The target was the S1 motif domain of translation initiation factor 2 subunit alpha from Halobacterium salinarum.

Target sequence: GELVVGKVDDIEDFGVFVDLEQYQDKRGLVHVSEVASGWIKNVRDHVNEDQTVVAKVLGVDESAQQIDLSLK

Starting nanobody, numbered sequentially along the chain: QLQLVETGGGLVKPGGSLRLSCVVSGFSITDYGIAWVRQAPGKELEWVSDIWLRSNFIYYADSVKGRFTISTDNAKNTLYLQMSSLKPEDTAVYYCARLSLEDGILHAYWGQGTQVTVSS

Modelled complex:
Amino acid sequence: GELVVGKVDDIEDFGVFVDLEQYQDKRGLVHVSEVASGWIKNVRDHVNEDQTVVAKVLGVDESAQQIDLSLK
Amino acid sequence: QLQLVETGGGLVKPGGSLRLSCVVSGFSITDYGIAWVRQAPGKELEWVSDIWLRSNFIYYADSVKGRFTISTDNAKNTLYLQMSSLKPEDTAVYYCARLSLEDGILHAYWGQGTQVTVSS
Repeated sequence: GELVVGKVDDIEDFGVFVDLEQYQDKRGLVHVSEVASGWIKNVRDHVNEDQTVVAKVLGVDESAQQIDLSLK
Repeated sequence: QLQLVETGGGLVKPGGSLRLSCVVSGFSITDYGIAWVRQAPGKELEWVSDIWLRSNFIYYADSVKGRFTISTDNAKNTLYLQMSSLKPEDTAVYYCARLSLEDGILHAYWGQGTQVTVSS
């Protein structure tokens, strides 16, 4: 549930990768379903590469060193 | 003739388990993202889980994480959703869908859906 700040690094088929200011060499992932409320028609209506975003932490998978994020 | 056919739905008591299947024809599940999406009565579509075999990526919605497992049998061109610890809130029509993202636009092709009802 905590909020973090990051920069959109890459937009992939399944989601948006975000470079996190608080975590050196780690990326968060915003799954396509977490980009905005409702069904997403075009990801680029909501985010673009190099954009700074504030995201909510949904969970941390320590084994994969992955941080799941939401922009909703 | 692209087709996705969901099966395995039914009535189950809270705490129970079900396995859904999605048999796919007209394309290979190794070439696209394949998702489970559900819709409860009167509610919007809710993403459940997806798998992208070429990217070695699996996603679960927070509401189902730890209880549901997505998997595939590539030889049978079939997607599965193993559901456990089922709750009344999981009651919905479950659809499988082929996904692609083209120039930022999400394209989805839907199956017919299978009903899951969790009730005491």

All structures, and all verdicts on whether a substitution strengthened, weakened or maintained binding, were computed rather than measured.

The first mutant had isoleucine in place of Phe57, a CDR2 residue that lay against the target's Phe14, Leu29 and His31. The substitution was predicted to be tolerated, with no clear gain, and the starting design remained the parent sequence. Isoleucine still reached Phe14 and Leu29 but not His31, suggesting that the two hydrophobic contacts were sufficient.

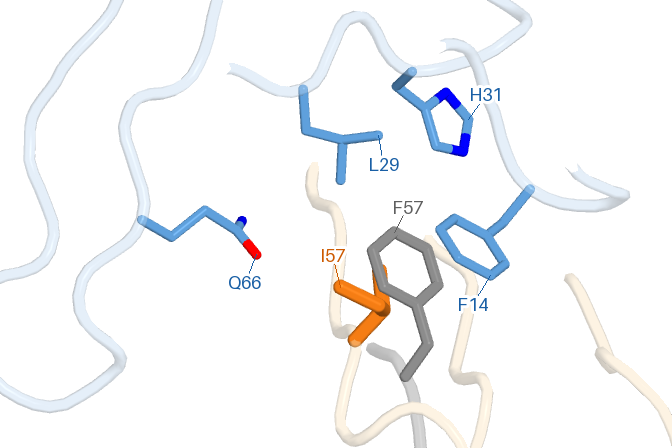
Isoleucine (orange) in place of Phe57 (gray), with the target's Phe14, Leu29, His31 and Gln66 (blue). Here and below, any dashes link polar atoms that lie close in one sampled model; only those that persist from model to model count as bonds in the text.

Next came glutamate in place of Ser55 in CDR2 and glutamine in place of Ile105 in CDR3. The old residues touched the target's Phe14 and Asn42, respectively. Predicted to be advantageous, the pair entered the parent sequence. Glu55 stayed against Phe14, while Gln105 hydrogen-bonded to the target's Asn42 and Lys41 backbone. New hydrogen bonds also joined the binder's Glu44 to the target's Trp39 backbone, and the binder's Asp103 backbone to the target's Arg44. An amide plausibly suited its polar surroundings better than isoleucine did, although this mutant could not separate the two substitutions.

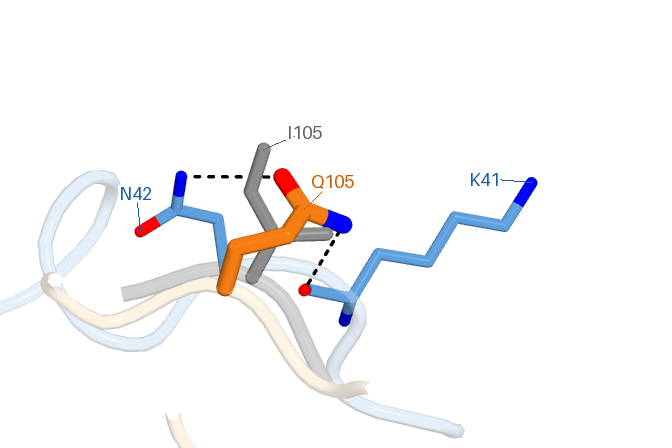
Glutamine in place of Ile105, beside the target's Lys41 and Asn42.

Methionine in place of Tyr59 altered a CDR2 residue that rested on the target's His31 and hydrogen-bonded to its Ser33 and Glu34. This was predicted to be severely damaging, and no reliable binding pose emerged. Methionine has neither an aromatic ring nor a hydroxyl, so it probably could not reproduce that combination of contacts.

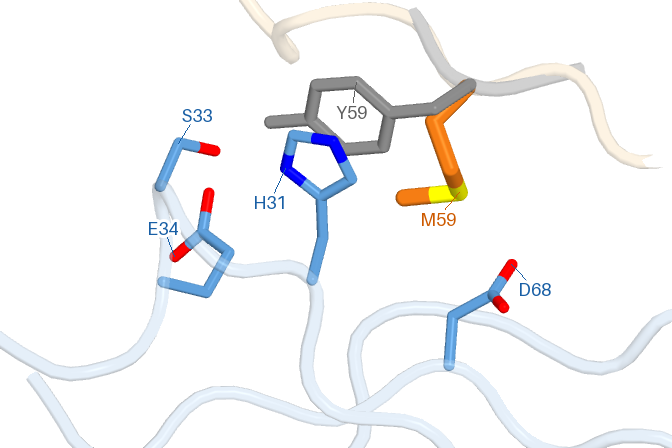
Methionine in place of Tyr59, with the target's His31, Ser33, Glu34 and Asp68.

Another mutant combined isoleucine in place of Tyr59 with phenylalanine in place of Leu101. The tyrosine engaged the target's His31, Ser33 and Glu34, and the CDR3 leucine its Asp13, Val32 and Val43. Together the substitutions were predicted to be very harmful, leaving the binder's placement uncertain. Lost hydrogen bonds at position 59, extra bulk at 101, or both could have been responsible.

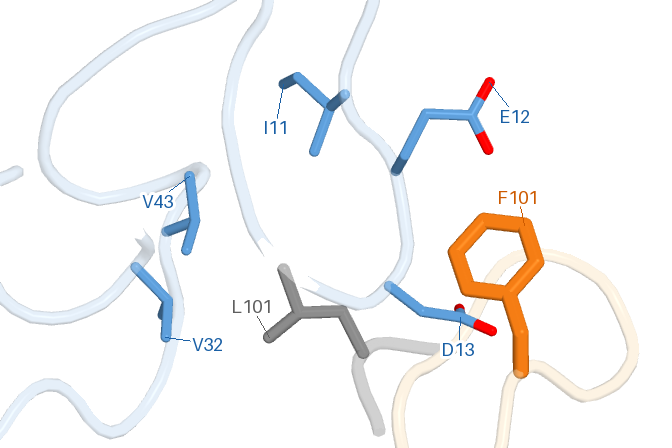
Phenylalanine in place of Leu101, overlaid on the parent's pose near the target's Asp13, Val32 and Val43.

Aspartate in place of Gly104 added a side chain where the CDR3 backbone hydrogen-bonded to the backbone of the target's Val43. The predicted effect was highly damaging, and the complex could not be modelled with confidence. Glycine permits close approaches and unusual backbone angles, either of which this pairing may have required.

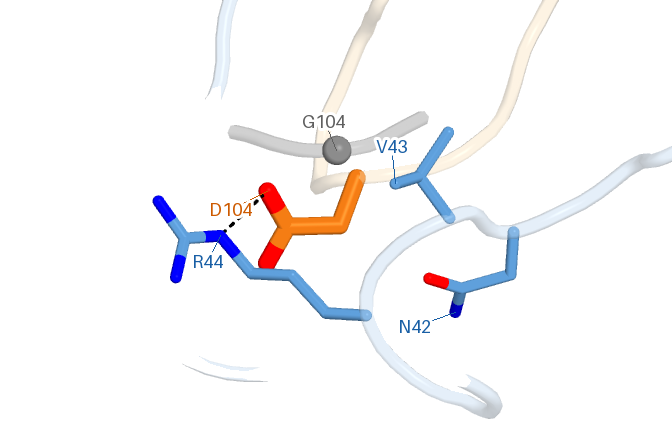
Aspartate in place of Gly104, with the target's Asn42, Val43 and Arg44.

Aspartate in place of Gly104 was then paired with glutamate in place of Gln105, changing neighbours that hydrogen-bonded to the target's Lys41, Asn42 and Val43. This mutant was predicted to be harmful, though less drastically than the aspartate alone. It too lacked a dependable pose. Acidic residues might seem suited to the target's Lys41 and Arg44, but any attraction apparently failed to make up for losing glycine.

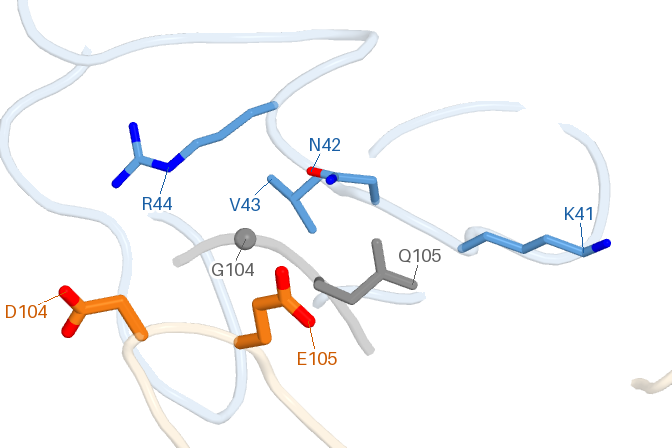
Aspartate in place of Gly104 and glutamate in place of Gln105, overlaid on the parent's pose beside target residues Lys41 to Arg44.

Tryptophan in place of Ser100 enlarged a CDR3 residue that only grazed the target's Asp13. It was predicted to be strongly advantageous and was carried into the parent sequence. Tryptophan made equally slight contact with Asp13, so the contacts did not explain the gain. One possibility is that the large ring steadied the loop.

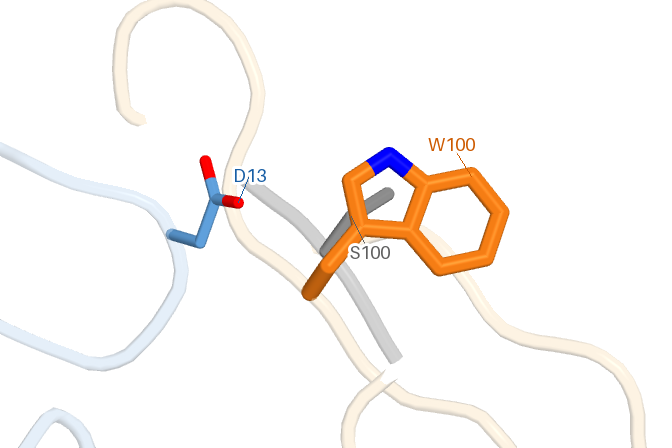
Tryptophan in place of Ser100, near the target's Asp13.

In CDR2, tyrosine in place of Trp52 exchanged the ring lying against the target's Asp13 and Phe14. The exchange was predicted to be very harmful. Tyrosine kept both partners, but the binder's Tyr59 no longer packed against the target's Ser33 and Glu34, and the binder's Leu101 lost a backbone hydrogen bond that the parent made with Asp13. The larger indole may have helped seat the surrounding interface.

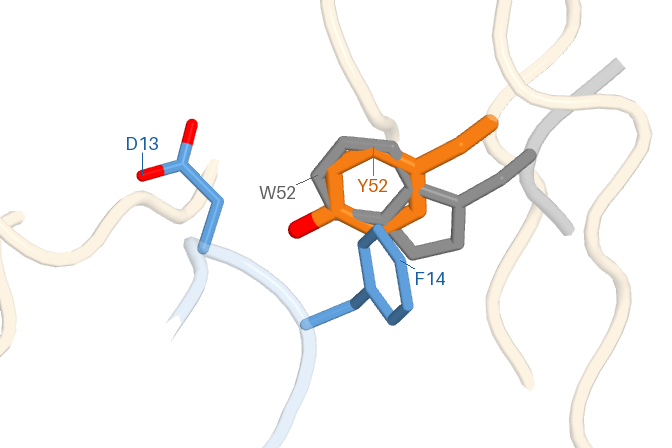
Tyrosine in place of Trp52, with the target's Asp13 and Phe14.

Arginine was tried in place of Tyr59, which in this parent lay against the target's His31, Ser33 and Glu34 and hydrogen-bonded to the latter two. Prediction marked it as severely damaging, with no convincing bound arrangement. Although arginine could in principle pair with Glu34, a flexible charged chain seemed a poor replacement for a rigid ring bearing a hydroxyl.

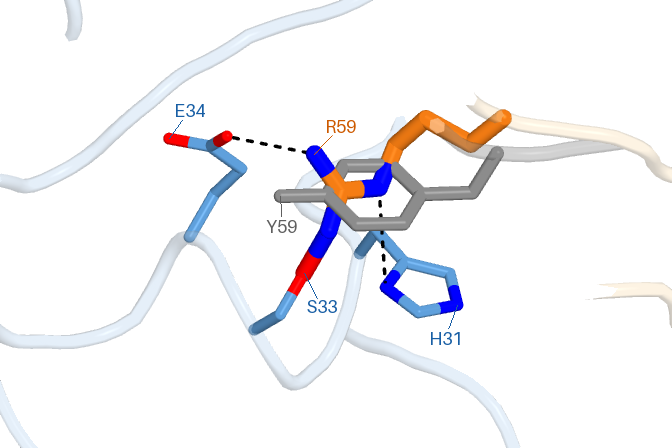
Arginine in place of Tyr59, with the target's His31, Ser33 and Glu34.

Isoleucine in place of Gln105 restored the starting residue where glutamine hydrogen-bonded to the target's Asn42 and Lys41 backbone. The reversal was predicted to be highly harmful. Isoleucine touched Asn42 but made neither bond. Elsewhere in the binder, Trp100 settled against the target's Asp13, while Tyr59 lost its packing with the target's Ser33 and Glu34. This mutant isolated position 105 and supported a preference for the polar amide in this parent.

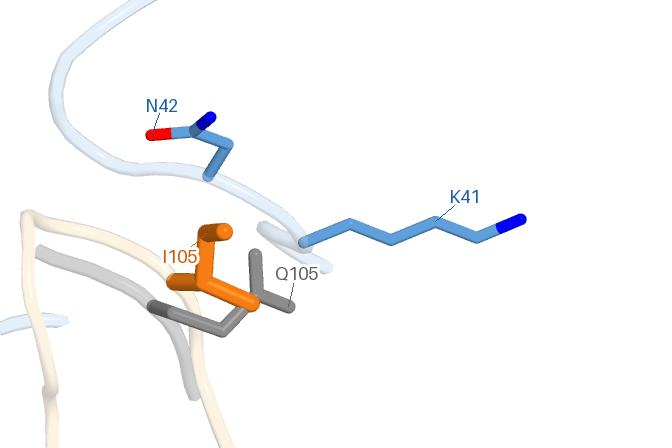
Isoleucine in place of Gln105, beside the target's Lys41 and Asn42.

The following mutant carried arginine in place of Leu101 along with isoleucine in place of Gln105. The leucine contacted the target's Asp13, Gly15, Val32 and Val43, and the glutamine its Lys41 and Asn42. The combination was predicted to be very damaging and gave no trustworthy pose. A charge beside two valines was probably unfavorable, but the isoleucine had been costly alone, so arginine's share was unclear.

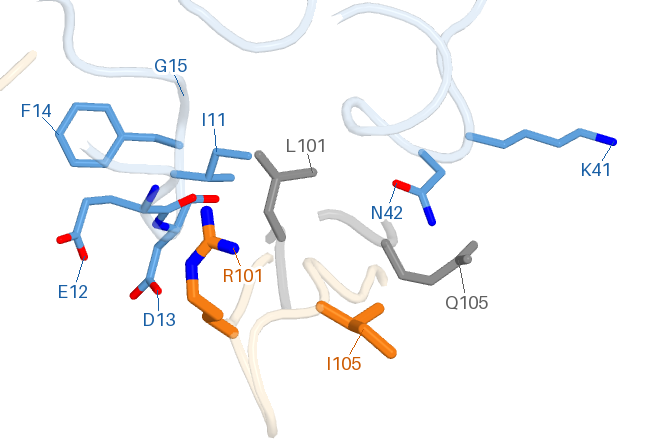
Arginine in place of Leu101 and isoleucine in place of Gln105, overlaid on the parent's pose near the target's Asp13, Gly15, Lys41 and Asn42.

Aspartate in place of Gly104 returned, now with Trp100 in the parent sequence and the glycine still bonded to the backbone of the target's Val43. Again it was predicted to be severely harmful, and the binding mode was unresolved. The tryptophan had apparently not relaxed the loop's need for glycine.

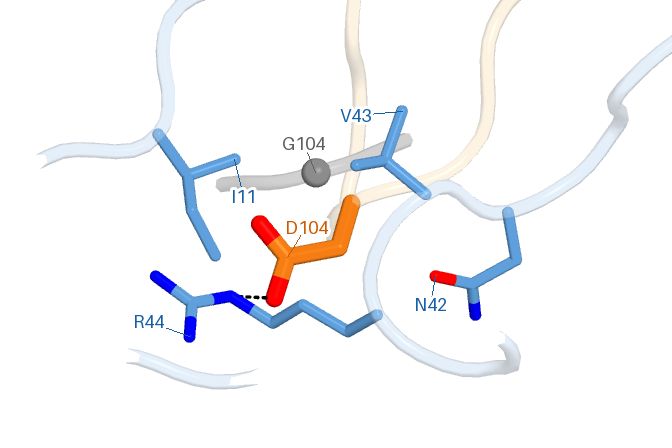
Aspartate in place of Gly104, with the target's Ile11, Asn42, Val43 and Arg44.

Proline in place of Ala108 changed a CDR3 residue that had no consistent contact with the target. The computed effect was very damaging, and the binder could not be placed reliably. Direct contacts offered no explanation. Proline restricts the backbone and removes an amide hydrogen, so it may have distorted the stretch between the binder's Leu106 and Trp110, both of which touched the target's Trp39.

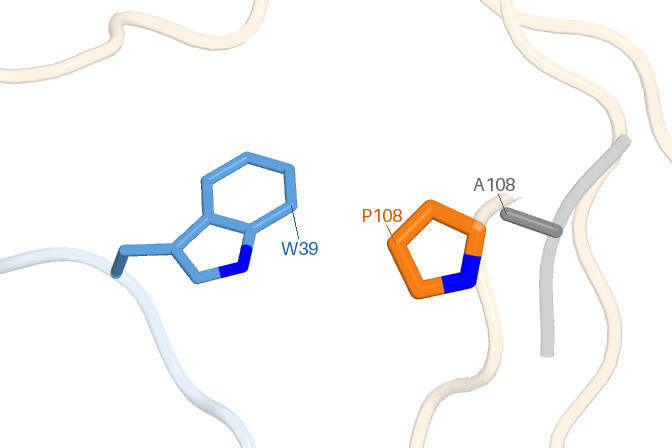
Proline in place of Ala108, with the target's Trp39.

Isoleucine in place of Phe57 was tested on the current parent sequence, where the ring still met the target's Phe14, Leu29 and His31. This time it was predicted to be helpful, and it was retained. Isoleucine contacted just Phe14 and Leu29, and the binder's Gln105 lost its hydrogen bonds to the target's Lys41 and Asn42. These losses did not account for the gain, but the comparison with the first mutant suggested that a substitution's value depended on the rest of the sequence.

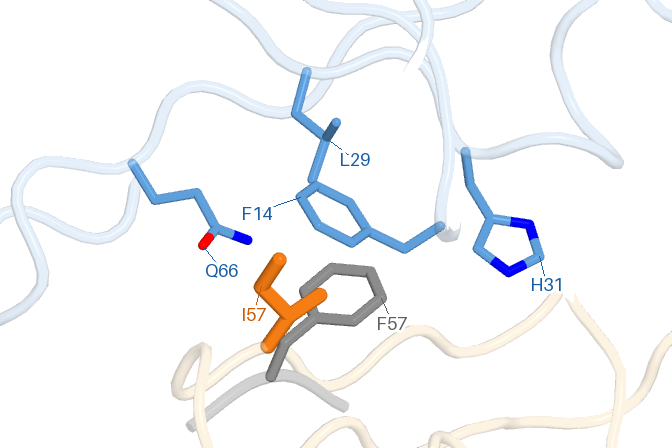
Isoleucine in place of Phe57, with the target's Phe14, Leu29, His31 and Gln66.

Histidine in place of Trp100 put a smaller ring where tryptophan merely brushed the target's Asp13. It was predicted to be harmful. Histidine made fuller contact with Asp13, while the binder's Ile57 lost touch with the target's Leu29. Tryptophan's benefit therefore seemed to come from something other than contact with Asp13.

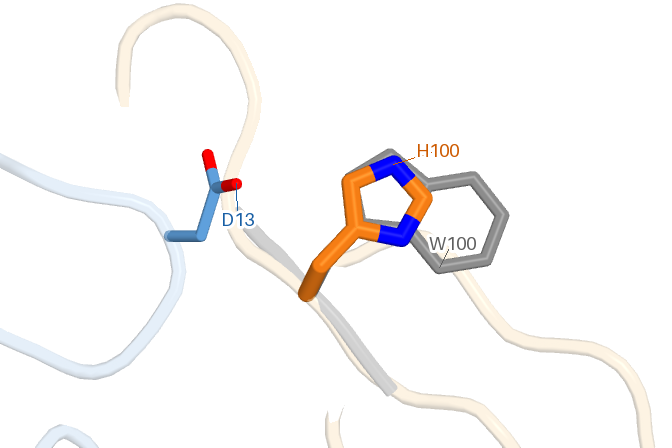
Histidine in place of Trp100, near the target's Asp13.

Tyrosine in place of Trp52 was next combined with phenylalanine in place of Leu101. The tryptophan touched the target's Asp13 and Phe14, and the leucine its Asp13, Val32 and Val43. The pair was predicted to be strongly damaging. Both new residues kept those partners, the binder's Trp100 moved against Asp13, and its Gln105 regained its hydrogen bonds. However, the binder's Asp103 lost a salt bridge and a hydrogen bond to the target's Arg44. That loss may have mattered, but Tyr52 had been costly alone, so phenylalanine could not be singled out.

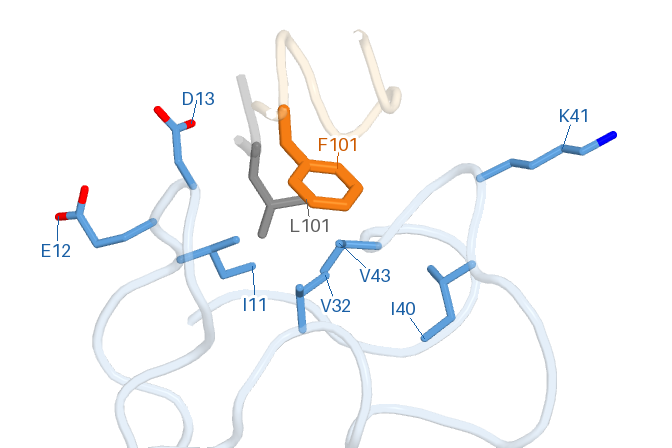
Phenylalanine in place of Leu101, among target residues including Asp13, Val32 and Val43.

Threonine in place of Tyr59 shortened the side chain that engaged the target's His31, Ser33 and Glu34. Predicted to be very harmful, it yielded no credible pose. Threonine retained a hydroxyl but probably could not hold it far enough out to reach tyrosine's partners.

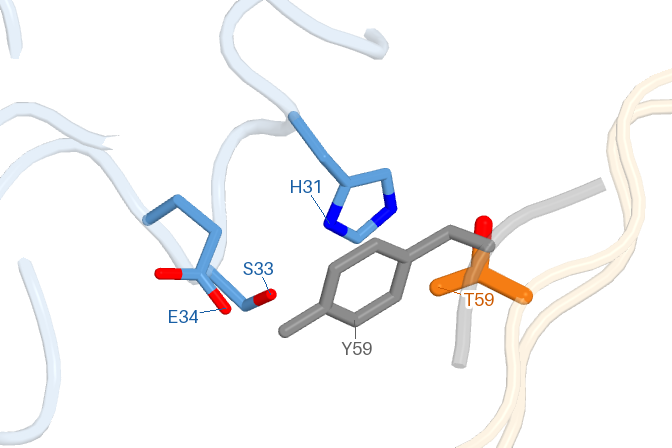
Threonine in place of Tyr59, with the target's His31, Ser33 and Glu34.

Lysine in place of Leu101 changed the residue that nestled against the target's Asp13, Val32 and Val43 and shared a backbone hydrogen bond with Asp13. The substitution was predicted to be severely damaging, with no well-defined complex. The cost of placing a charge against the valines likely outweighed any attraction to Asp13.

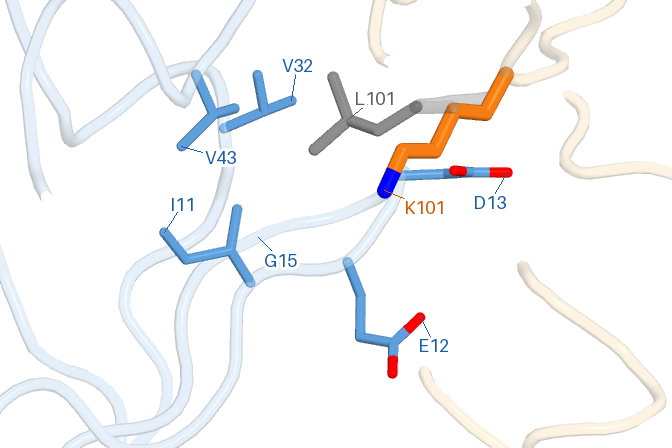
Lysine in place of Leu101, among target residues including Asp13, Val32 and Val43.

The best design overall carried glutamate in place of Ser55, isoleucine in place of Phe57, tryptophan in place of Ser100 and glutamine in place of Ile105. Its interface was modelled with confidence, and the set was predicted to be highly advantageous over the starting nanobody.

Final sequence: QLQLVETGGGLVKPGGSLRLSCVVSGFSITDYGIAWVRQAPGKELEWVSDIWLRENIIYYADSVKGRFTISTDNAKNTLYLQMSSLKPEDTAVYYCARLWLEDGQLHAYWGQGTQVTVSS

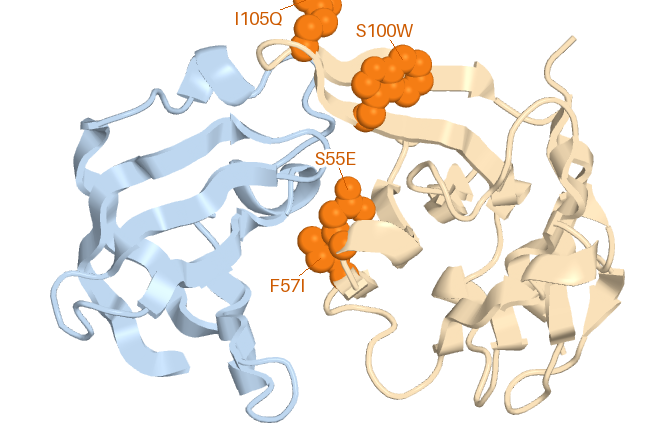
The final complex, with the target pale blue, the binder pale orange and the side chains that differ from the start as orange spheres.

For this target, the predictions favored a binder that used CDR2, CDR3 and the framework together. In CDR2, they preferred tyrosine at 59 to span the target's His31, Ser33 and Glu34, and tryptophan at 52 against its Asp13 and Phe14. Position 57 accepted both hydrophobic residues tried, with isoleucine ahead in the later parent, while Glu55 was never assessed alone. In CDR3, they favored leucine at 101 against the target's Val32 and Val43, glycine at 104 for backbone pairing, and tryptophan at 100 despite its minimal contact. Glutamine was preferred to isoleucine at 105, although its hydrogen bonds were absent from the final model.

Other modelled contacts were never tested by substitution. The binder's Val37, Leu45, Trp47, Leu106 and Trp110 surrounded the target's Trp39, while the binder's Asp50 and Asp103 engaged the target's His31 and Arg44, respectively. The predictions argued against replacing the binder's Tyr59, shrinking the rings at 52 or 100, or introducing positive charge at 101, aspartate at 104 or proline at 108.